# Refining a minibinder against an S33 serine aminopeptidase domain protein

The starting design is a helical minibinder of 77 residues, modelled against a mostly helical surface of its target, a serine aminopeptidase S33 domain-containing protein. All structures and binding effects described here come from computation, not from measurement.

Target sequence: MRDDQSTPVRTERLSVPVGSETVVGTVWLPAQEPSGVVVVHPATATPERFYRAFAEHVVGRGLAAVTYDYRGTGRSGDPREHRHLRMRDWMDGDVPAVAAWTRARFPDLPVTAVGHSIGGHAMVLGNGLEGLDRFAVVSSHVADTRTVTPTKEKVRVAAMLHVVGPTISRALGYMPGKKLGIGEDMPAAAMLEWGTWARHRGYFFDDPSMDAPARAASVTQDVLALGASDDSWASPAQMKALTTRLTSATVEHRTYTPEQLGVARIGHHGLLRRSVGGNVWPELVDWLTAPRS

Starting binder sequence: MDEEAFFREIEELRREQERMEKLDEERADRIARKLVELARKYVGDGFKELILAIMRSMGGKPNEELRDALLRHLRES

In silico complex, binder last:
Amino acid sequence: MRDDQSTPVRTERLSVPVGSETVVGTVWLPAQEPSGVVVVHPATATPERFYRAFAEHVVGRGLAAVTYDYRGTGRSGDPREHRHLRMRDWMDGDVPAVAAWTRARFPDLPVTAVGHSIGGHAMVLGNGLEGLDRFAVVSSHVADTRTVTPTKEKVRVAAMLHVVGPTISRALGYMPGKKLGIGEDMPAAAMLEWGTWARHRGYFFDDPSMDAPARAASVTQDVLALGASDDSWASPAQMKALTTRLTSATVEHRTYTPEQLGVARIGHHGLLRRSVGGNVWPELVDWLTAPRS
Amino acid sequence: MDEEAFFREIEELRREQERMEKLDEERADRIARKLVELARKYVGDGFKELILAIMRSMGGKPNEELRDALLRHLRES
């Protein structure tokens, strides 16, 4: 007899206004009162459904989880109708809006967050941190194309981010990421901004309009930076290039190898995929729920 | 020198395409020719596999012109 009582995960739709647009996501709830909340800020072009297994693990630990799609992606809108949305609009708009909504929904619970790639960038820039003692970033990096290895991957990434993606996005008004193998479809302006930052040695730290050095220096939380040794985008060195900017925070780095996890490859997404990184999740959640140092 | 040359050449291609918002057959052909040339020059053995990986991502309506141009120039290399 299969008994649904042994898997009592409830979900609620999340709908958060951001200007005239809307972020859509999911609140994942345990059967009993949650003891806290983990917000998952997604990676570029990564759909909410990718994080389902991690959200279920969080719920299994007695916590609520929040997942969502950035505006103009997935359930949060059609990128063709949101051509103007840039990566900074997600980081400065969507991330803090979802964080604020979460605090309002759970006013008496501790809240923490995991940011995957751009989701971690948003928090490094000071977004979504009100009321948080600590947060984790997963595979968040300074993503200058020149730092990508090996040579074949560097050429592929440069071709895609510097030329192919921008050209297609200008022609179509959106980036067909699924067809190009870089994830979900996204707004044209987000692809163009990603390409612009990827050409800078300091990524968005070399974009004066971002005020990124000052913003990163103001972060005071405890930060855990999780990475994979085989991540061509977020190597340990590229993650350290990001986290050295957190001059007022306490930062811990953890790097996993495929051998340590018993898999052939981790890559940019593997630490949050059950079949690859699932064995890391108990210690990640333990860290997220520990008292501030 | 090799990496500097590559990034100089890719930047020239980027600048050429930056002012153009329309992807037609002629533009797709120019982009494809240069990308195949760069892959061959800087990747060497394995450049065809790289181009094929790029093309696998470009199926469907929005990418057909660039995909078809890549196939033409890959065959000629």

On the binder's first helix, Phe6, Phe7, Ile10 and Leu13 cover a target stretch from Lys154 to Val163, while Glu3 and Glu11 form salt bridges with target Lys154 and Arg199, respectively. The second helix touches target Lys152, Val155 and Thr167. The third runs past target Arg156 and Met160 to meet the target loop carrying Lys179 and Leu180.

Each round makes one or two swaps in the current lead, the best design so far, and is judged against it.

## The target loop and the Val163 patch

Round 1 swaps binder Ser57 to His. This third-helix serine nestles against target Lys179 and Leu180 and hydrogen bonds with the target backbone from Lys179 to Gly181. Predicted affinity falls sharply. The variant cannot be placed reliably on the target, so its contacts are unknown, but a ring may be too bulky for a site that accommodates a small hydroxyl group.

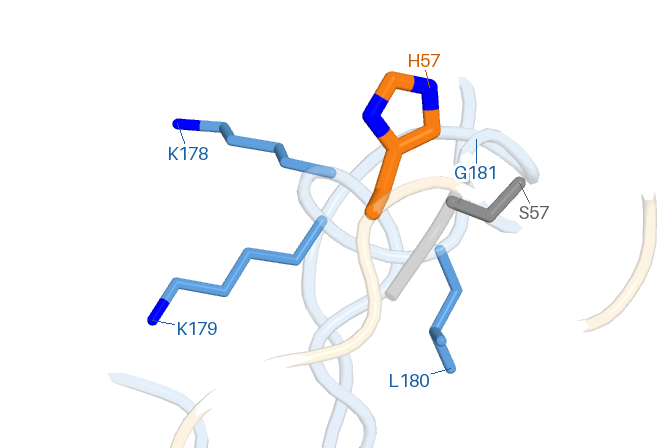
Binder Ser57 to His, with the old side chain in gray, the new one in orange, and target Lys178, Lys179, Leu180 and Gly181 in blue. In every panel, a dashed line is a polar contact in that particular model; a bond that most other predictions lack is treated as absent in the text.

In round 2, binder Leu13, which rests on target Val163 from the first helix, becomes Ile. The swap is computed to be unfavorable, and no dependable bound arrangement emerges. Isoleucine is just as large and greasy as leucine, but it branches next to the backbone, which could suit both the helix and this contact less well.

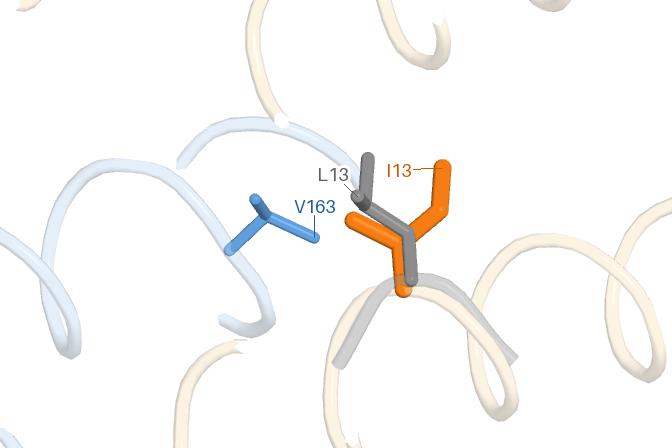
Binder Leu13 to Ile, shown with target Val163.

Round 3 changes binder Gly60 to Trp, at a loop position that only grazes target Lys179. Predicted affinity decreases greatly, and the binder's placement becomes uncertain. Glycine permits turns that other residues resist, so tryptophan may distort the loop or simply lack room.

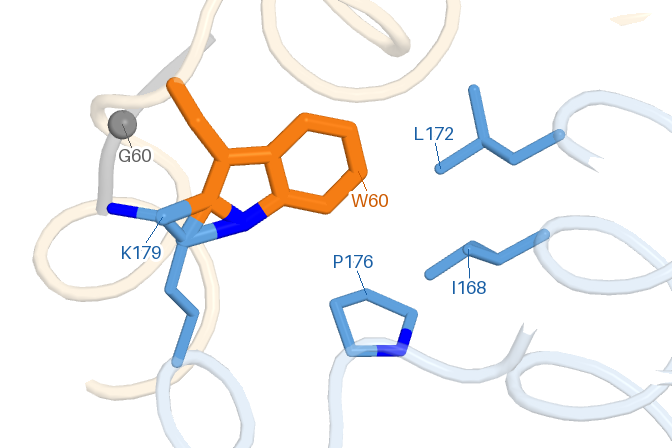
Binder Gly60 to Trp, with target Ile168, Leu172, Pro176 and Lys179.

Round 4 swaps binder Lys22 to Asn in the loop after the first helix, where the lysine has no lasting contact with the target. The variant is inferior by the score. Asparagine finds no partner either, and binder Ser57 and Met58 each lose a backbone hydrogen bond to the target loop. The local contacts do not explain this distant effect.

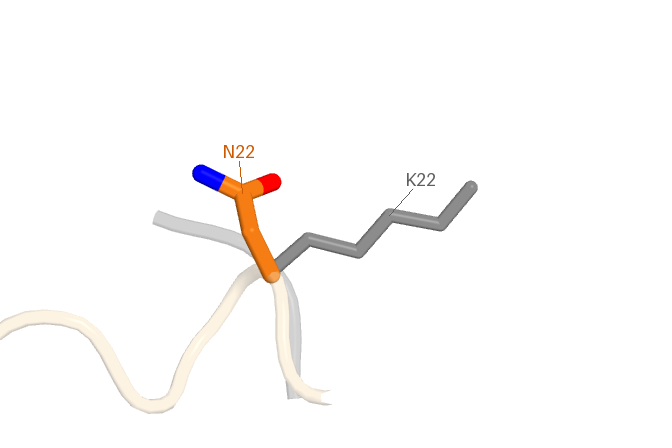
Binder Lys22 to Asn, with the old binder overlaid on the new pose and no target residue near enough to draw.

## The basic patch at target Lys152, Lys154 and Arg156

Round 5 takes binder Gly46 to Asp in the third helix, where the glycine lightly brushes target Lys152. Predicted affinity rises, and this design becomes the current lead. The aspartate forms a salt bridge with that lysine, so the likely gain is a negative charge placed beside a positive one.

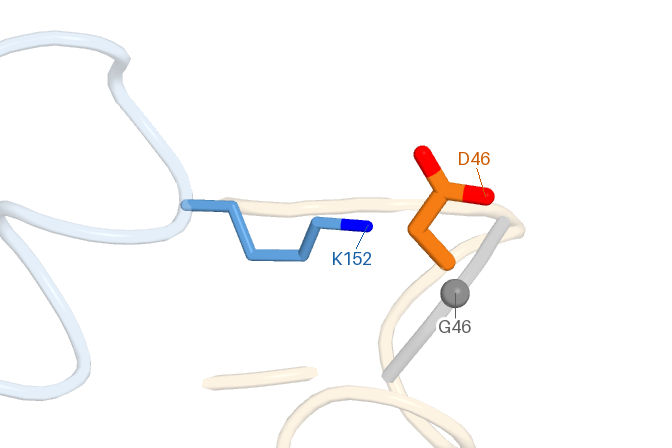
Binder Gly46 to Asp, shown with target Lys152.

One turn along the same helix, round 6 swaps binder Leu50 to Val. The leucine lies against target Lys152, Val155 and Arg156. The change is computed to be favorable and is carried forward. Valine keeps the lysine and arginine contacts, while binder Ala53 and Ile54 now reach target Arg156, and binder Ser57 reaches target Met160. A shorter side chain plausibly lets the helix settle along its length. That appears to outweigh the loss of backbone hydrogen bonds to the target loop and of the salt bridge from binder Glu11.

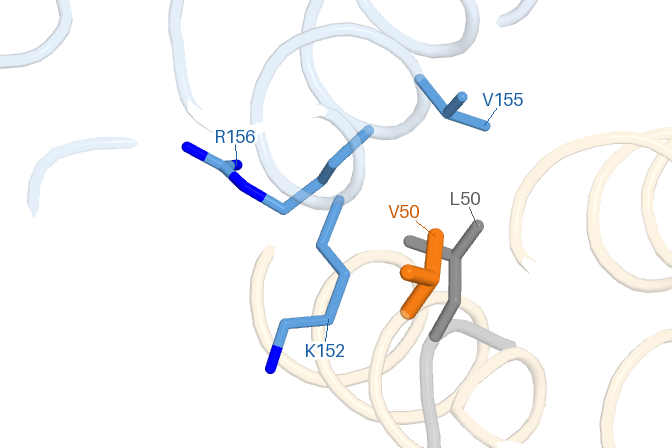
Binder Leu50 to Val, with target Lys152, Val155 and Arg156.

Round 7 changes binder Glu3 to Lys. The glutamate leans on target Lys154 and forms a salt bridge with it. Predicted affinity falls steeply. The new lysine puts a positive charge beside the target's own, probably turning attraction into repulsion, and binder Met1 and Phe7 lose some packing as well.

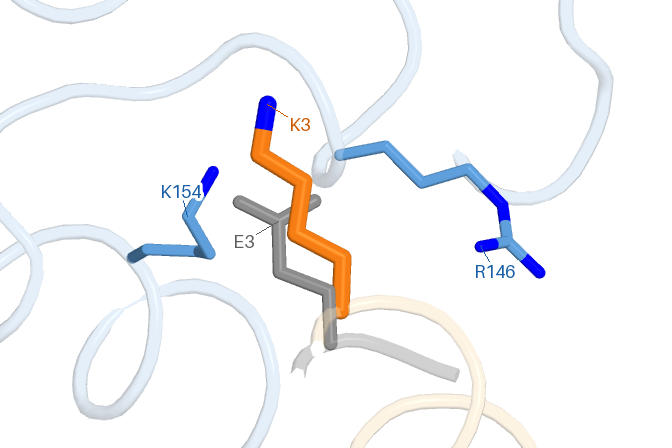
Binder Glu3 to Lys, with target Arg146 and Lys154.

## Along the target helix from Met160 to Ala171

Round 8 combines two binder swaps, Gln17 to Thr in the first helix and Phe47 to His in the third. The glutamine just skims target Thr167, and the phenylalanine has no consistent target contact. The pair is superior by the score, and both swaps join the current lead. Binder Thr17 hydrogen bonds with target Thr167, while His47 stays off the interface. Binder Leu23 also gains packing against target Thr167 and Ala171, and binder Leu35 against target Val163. The hydrogen bond and added packing offer a reasonable explanation, but neither swap is tested alone, so the credit cannot be divided.

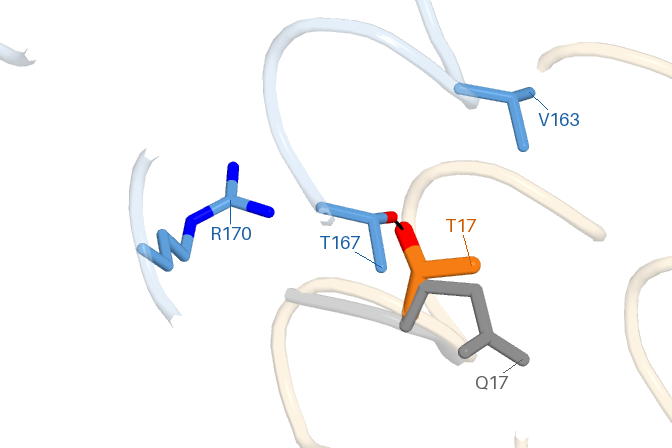
Binder Gln17 to Thr, with target Val163, Thr167 and Arg170.

In round 9, binder Arg15 becomes Lys, at a first-helix position with no regular target partner. Predicted affinity is essentially unchanged, and the swap is not kept. Lysine also stays clear of the target, though binder Val43 loses its contact with target Lys152. Exchanging one positive side chain for another here presumably matters little.

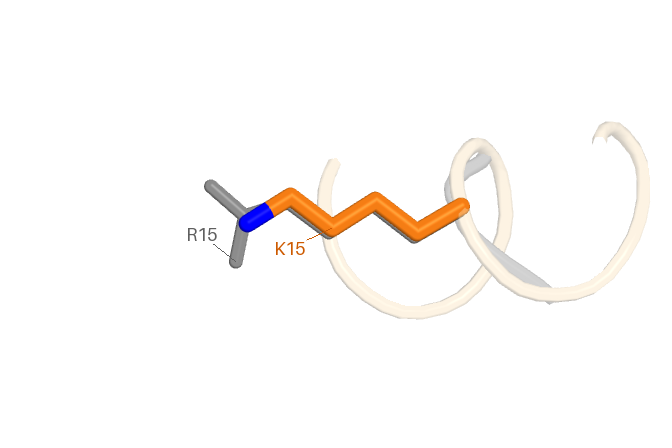
Binder Arg15 to Lys, with no target residue close enough to show.

Round 10 applies Ser57 to His to the current lead, in which this binder serine rests against target Met160. The swap is expected to hurt. Histidine contacts target Lys179 and Leu180 instead, and binder Met58 parts from target Val164. Binder Glu11 and Pro62 regain their contacts with target Arg199 and Leu172, respectively, without making up the difference. With histidine unfavorable in two backgrounds, the smaller serine seems the better fit.

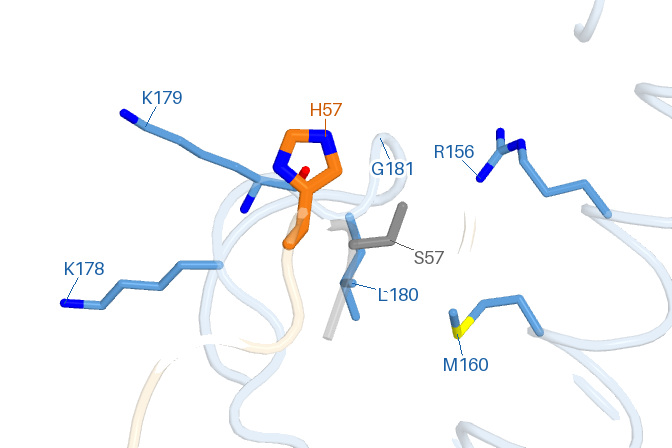
Binder Ser57 to His, with target Arg156, Met160 and Lys178 through Gly181.

Round 11 swaps binder Met20 to Val, at a loop position that makes no persistent contact with the target. The two designs are about level by the score, so methionine stays. Valine faintly touches target Arg170, while binder Glu18 loses its packing on that arginine and binder Leu23 leaves target Ala171. These shifts at the rim appear to have little net effect.

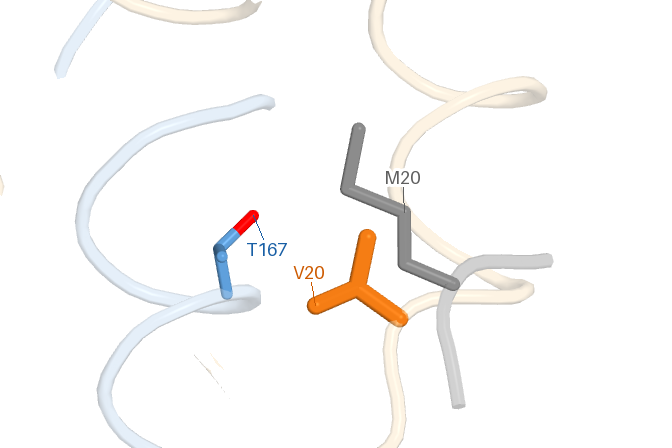
Binder Met20 to Val, shown with target Thr167.

Round 12 pairs binder Glu18 to Asp with binder Leu66 to Gln. The glutamate lies against target Arg170, and the leucine, on the fourth helix, covers target Val164 and Ile168. Predicted affinity decreases. Binder Asp18 makes a salt bridge with the arginine, but Gln66 has no stable target contact, and binder Arg14, Leu35 and Val43 lose some packing while Phe7 gains some. Giving up a hydrophobic contact may cost more than an exposed ion pair returns, although the two swaps cannot be separated.

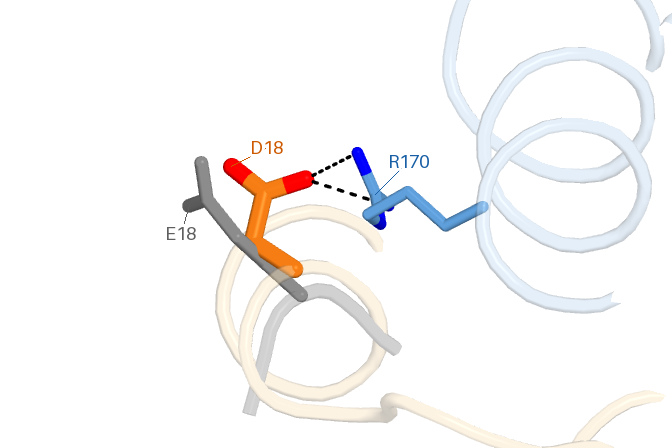
Binder Glu18 to Asp, shown with target Arg170.

## The loop edge and the surface around target Lys154 and Val155

Round 13 changes binder Gly59 to Leu. This loop glycine makes only glancing contact with target Lys178. The result is inferior by the score. Leucine settles against target Lys179, but binder Pro62 shifts from target Pro176 to Leu172, and binder Leu23 and Ile54 lose their contacts with target Ala171 and Arg156, respectively. The added side chain may gain its contact by nudging the rest of the binder out of position.

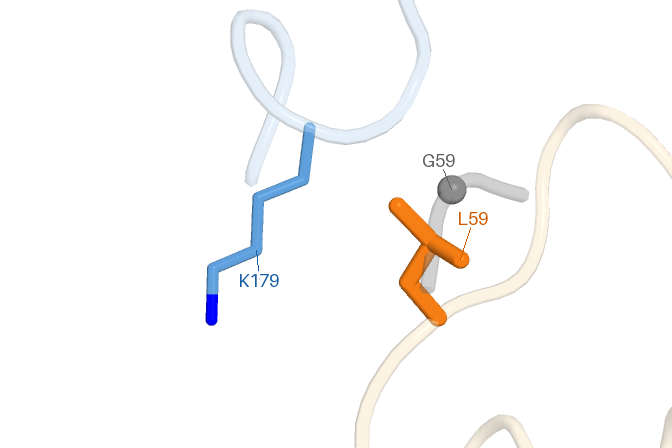
Binder Gly59 to Leu beside target Lys179, with the old binder overlaid on the new pose.

Round 14 swaps binder Ile10 to Trp and binder Ala39 to Gln. The isoleucine sits on target Val163, and the alanine, in the second helix, scarcely reaches target Val155. Together they are computed to be strongly unfavorable. There is no trustworthy model of this complex to inspect. Both swaps add bulk facing the target helix, so crowding is a plausible cause, and either or both could be responsible.

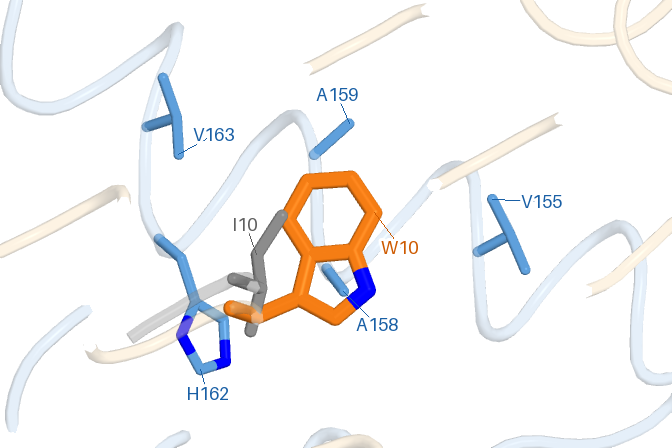
Binder Ile10 to Trp, with target Val155, Ala158, Ala159, His162 and Val163.

In round 15, the binder swaps are Glu3 to Arg and Ala53 to Ser. The glutamate holds its salt bridge with target Lys154, and the alanine lies against target Arg156. Predicted affinity falls. The new arginine brings positive charge close to the lysine, the serine hardly meets target Arg156, and binder Met1 and Leu23 lose packing, although binder Glu11 recovers its salt bridge. Charge repulsion would agree with round 7, but the serine may also contribute.

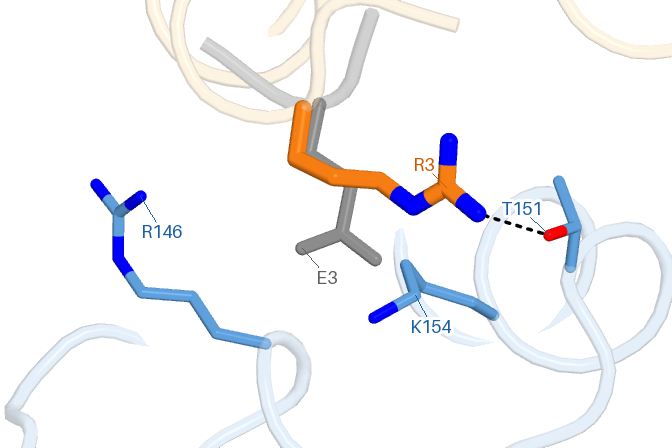
Binder Glu3 to Arg, with target Arg146, Thr151 and Lys154.

Round 16 couples binder Glu3 to Arg with binder Gly59 to Asp. Beforehand, the glutamate pairs with target Lys154 and the glycine brushes target Lys178. The combination is expected to hurt badly. The arginine again faces a like charge, and the aspartate only grazes target Lys179, forming no salt bridge. Repulsion and a less flexible loop may both be at work, in keeping with the single swaps at these positions, but their shares are unknown.

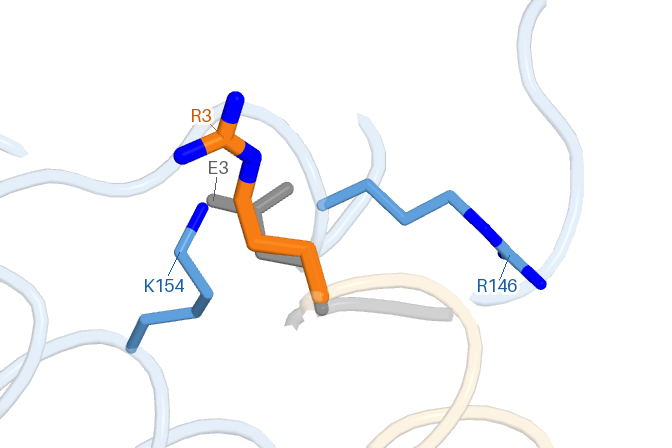
Binder Glu3 to Arg, shown with target Arg146 and Lys154.

## The interface as a whole

The best design is the lead from round 8, which carries Gln17 to Thr, Gly46 to Asp, Phe47 to His and Leu50 to Val. It is far superior to the starting design by the score, and its interface is predicted with confidence.

Final binder sequence: MDEEAFFREIEELRRETERMEKLDEERADRIARKLVELARKYVGDDHKEVILAIMRSMGGKPNEELRDALLRHLRES

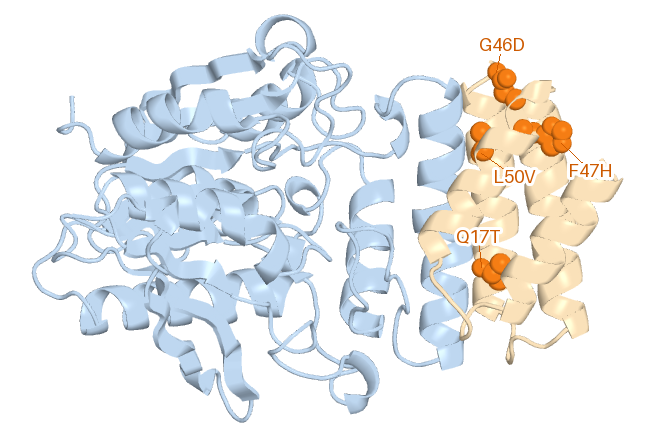
The final complex, with the target in pale blue, the binder in pale orange and the side chains that differ from the start as orange spheres.

The predictions favor a binder that covers the target helix with hydrophobic side chains. Binder Phe6 meets target Val155 and Ala158, binder Ile10, Leu13 and Leu35 gather around target Val163, and binder Met58 and Leu66 cover target Val164. Compact residues at binder positions 50, 53 and 57 appear to let the third helix lie close to target Arg156 and Met160. Binder Thr17 adds a hydrogen bond to target Thr167, though its predicted benefit is seen only together with binder His47.

They also favor acidic side chains opposite target Lys152 and Lys154. In the final model, binder Glu3 pairs with target Lys154, while binder Asp46 and Glu49 both contact target Lys152, with Glu49 now supplying the salt bridge.

The same predictions argue against a positive charge at binder position 3, isoleucine at 13, asparagine at 22, histidine at 57 and large replacements for the loop glycines at 59 and 60. More tentatively, because the evidence comes from paired swaps, they discourage extra bulk at binder positions 10 and 39 and a polar side chain at 66.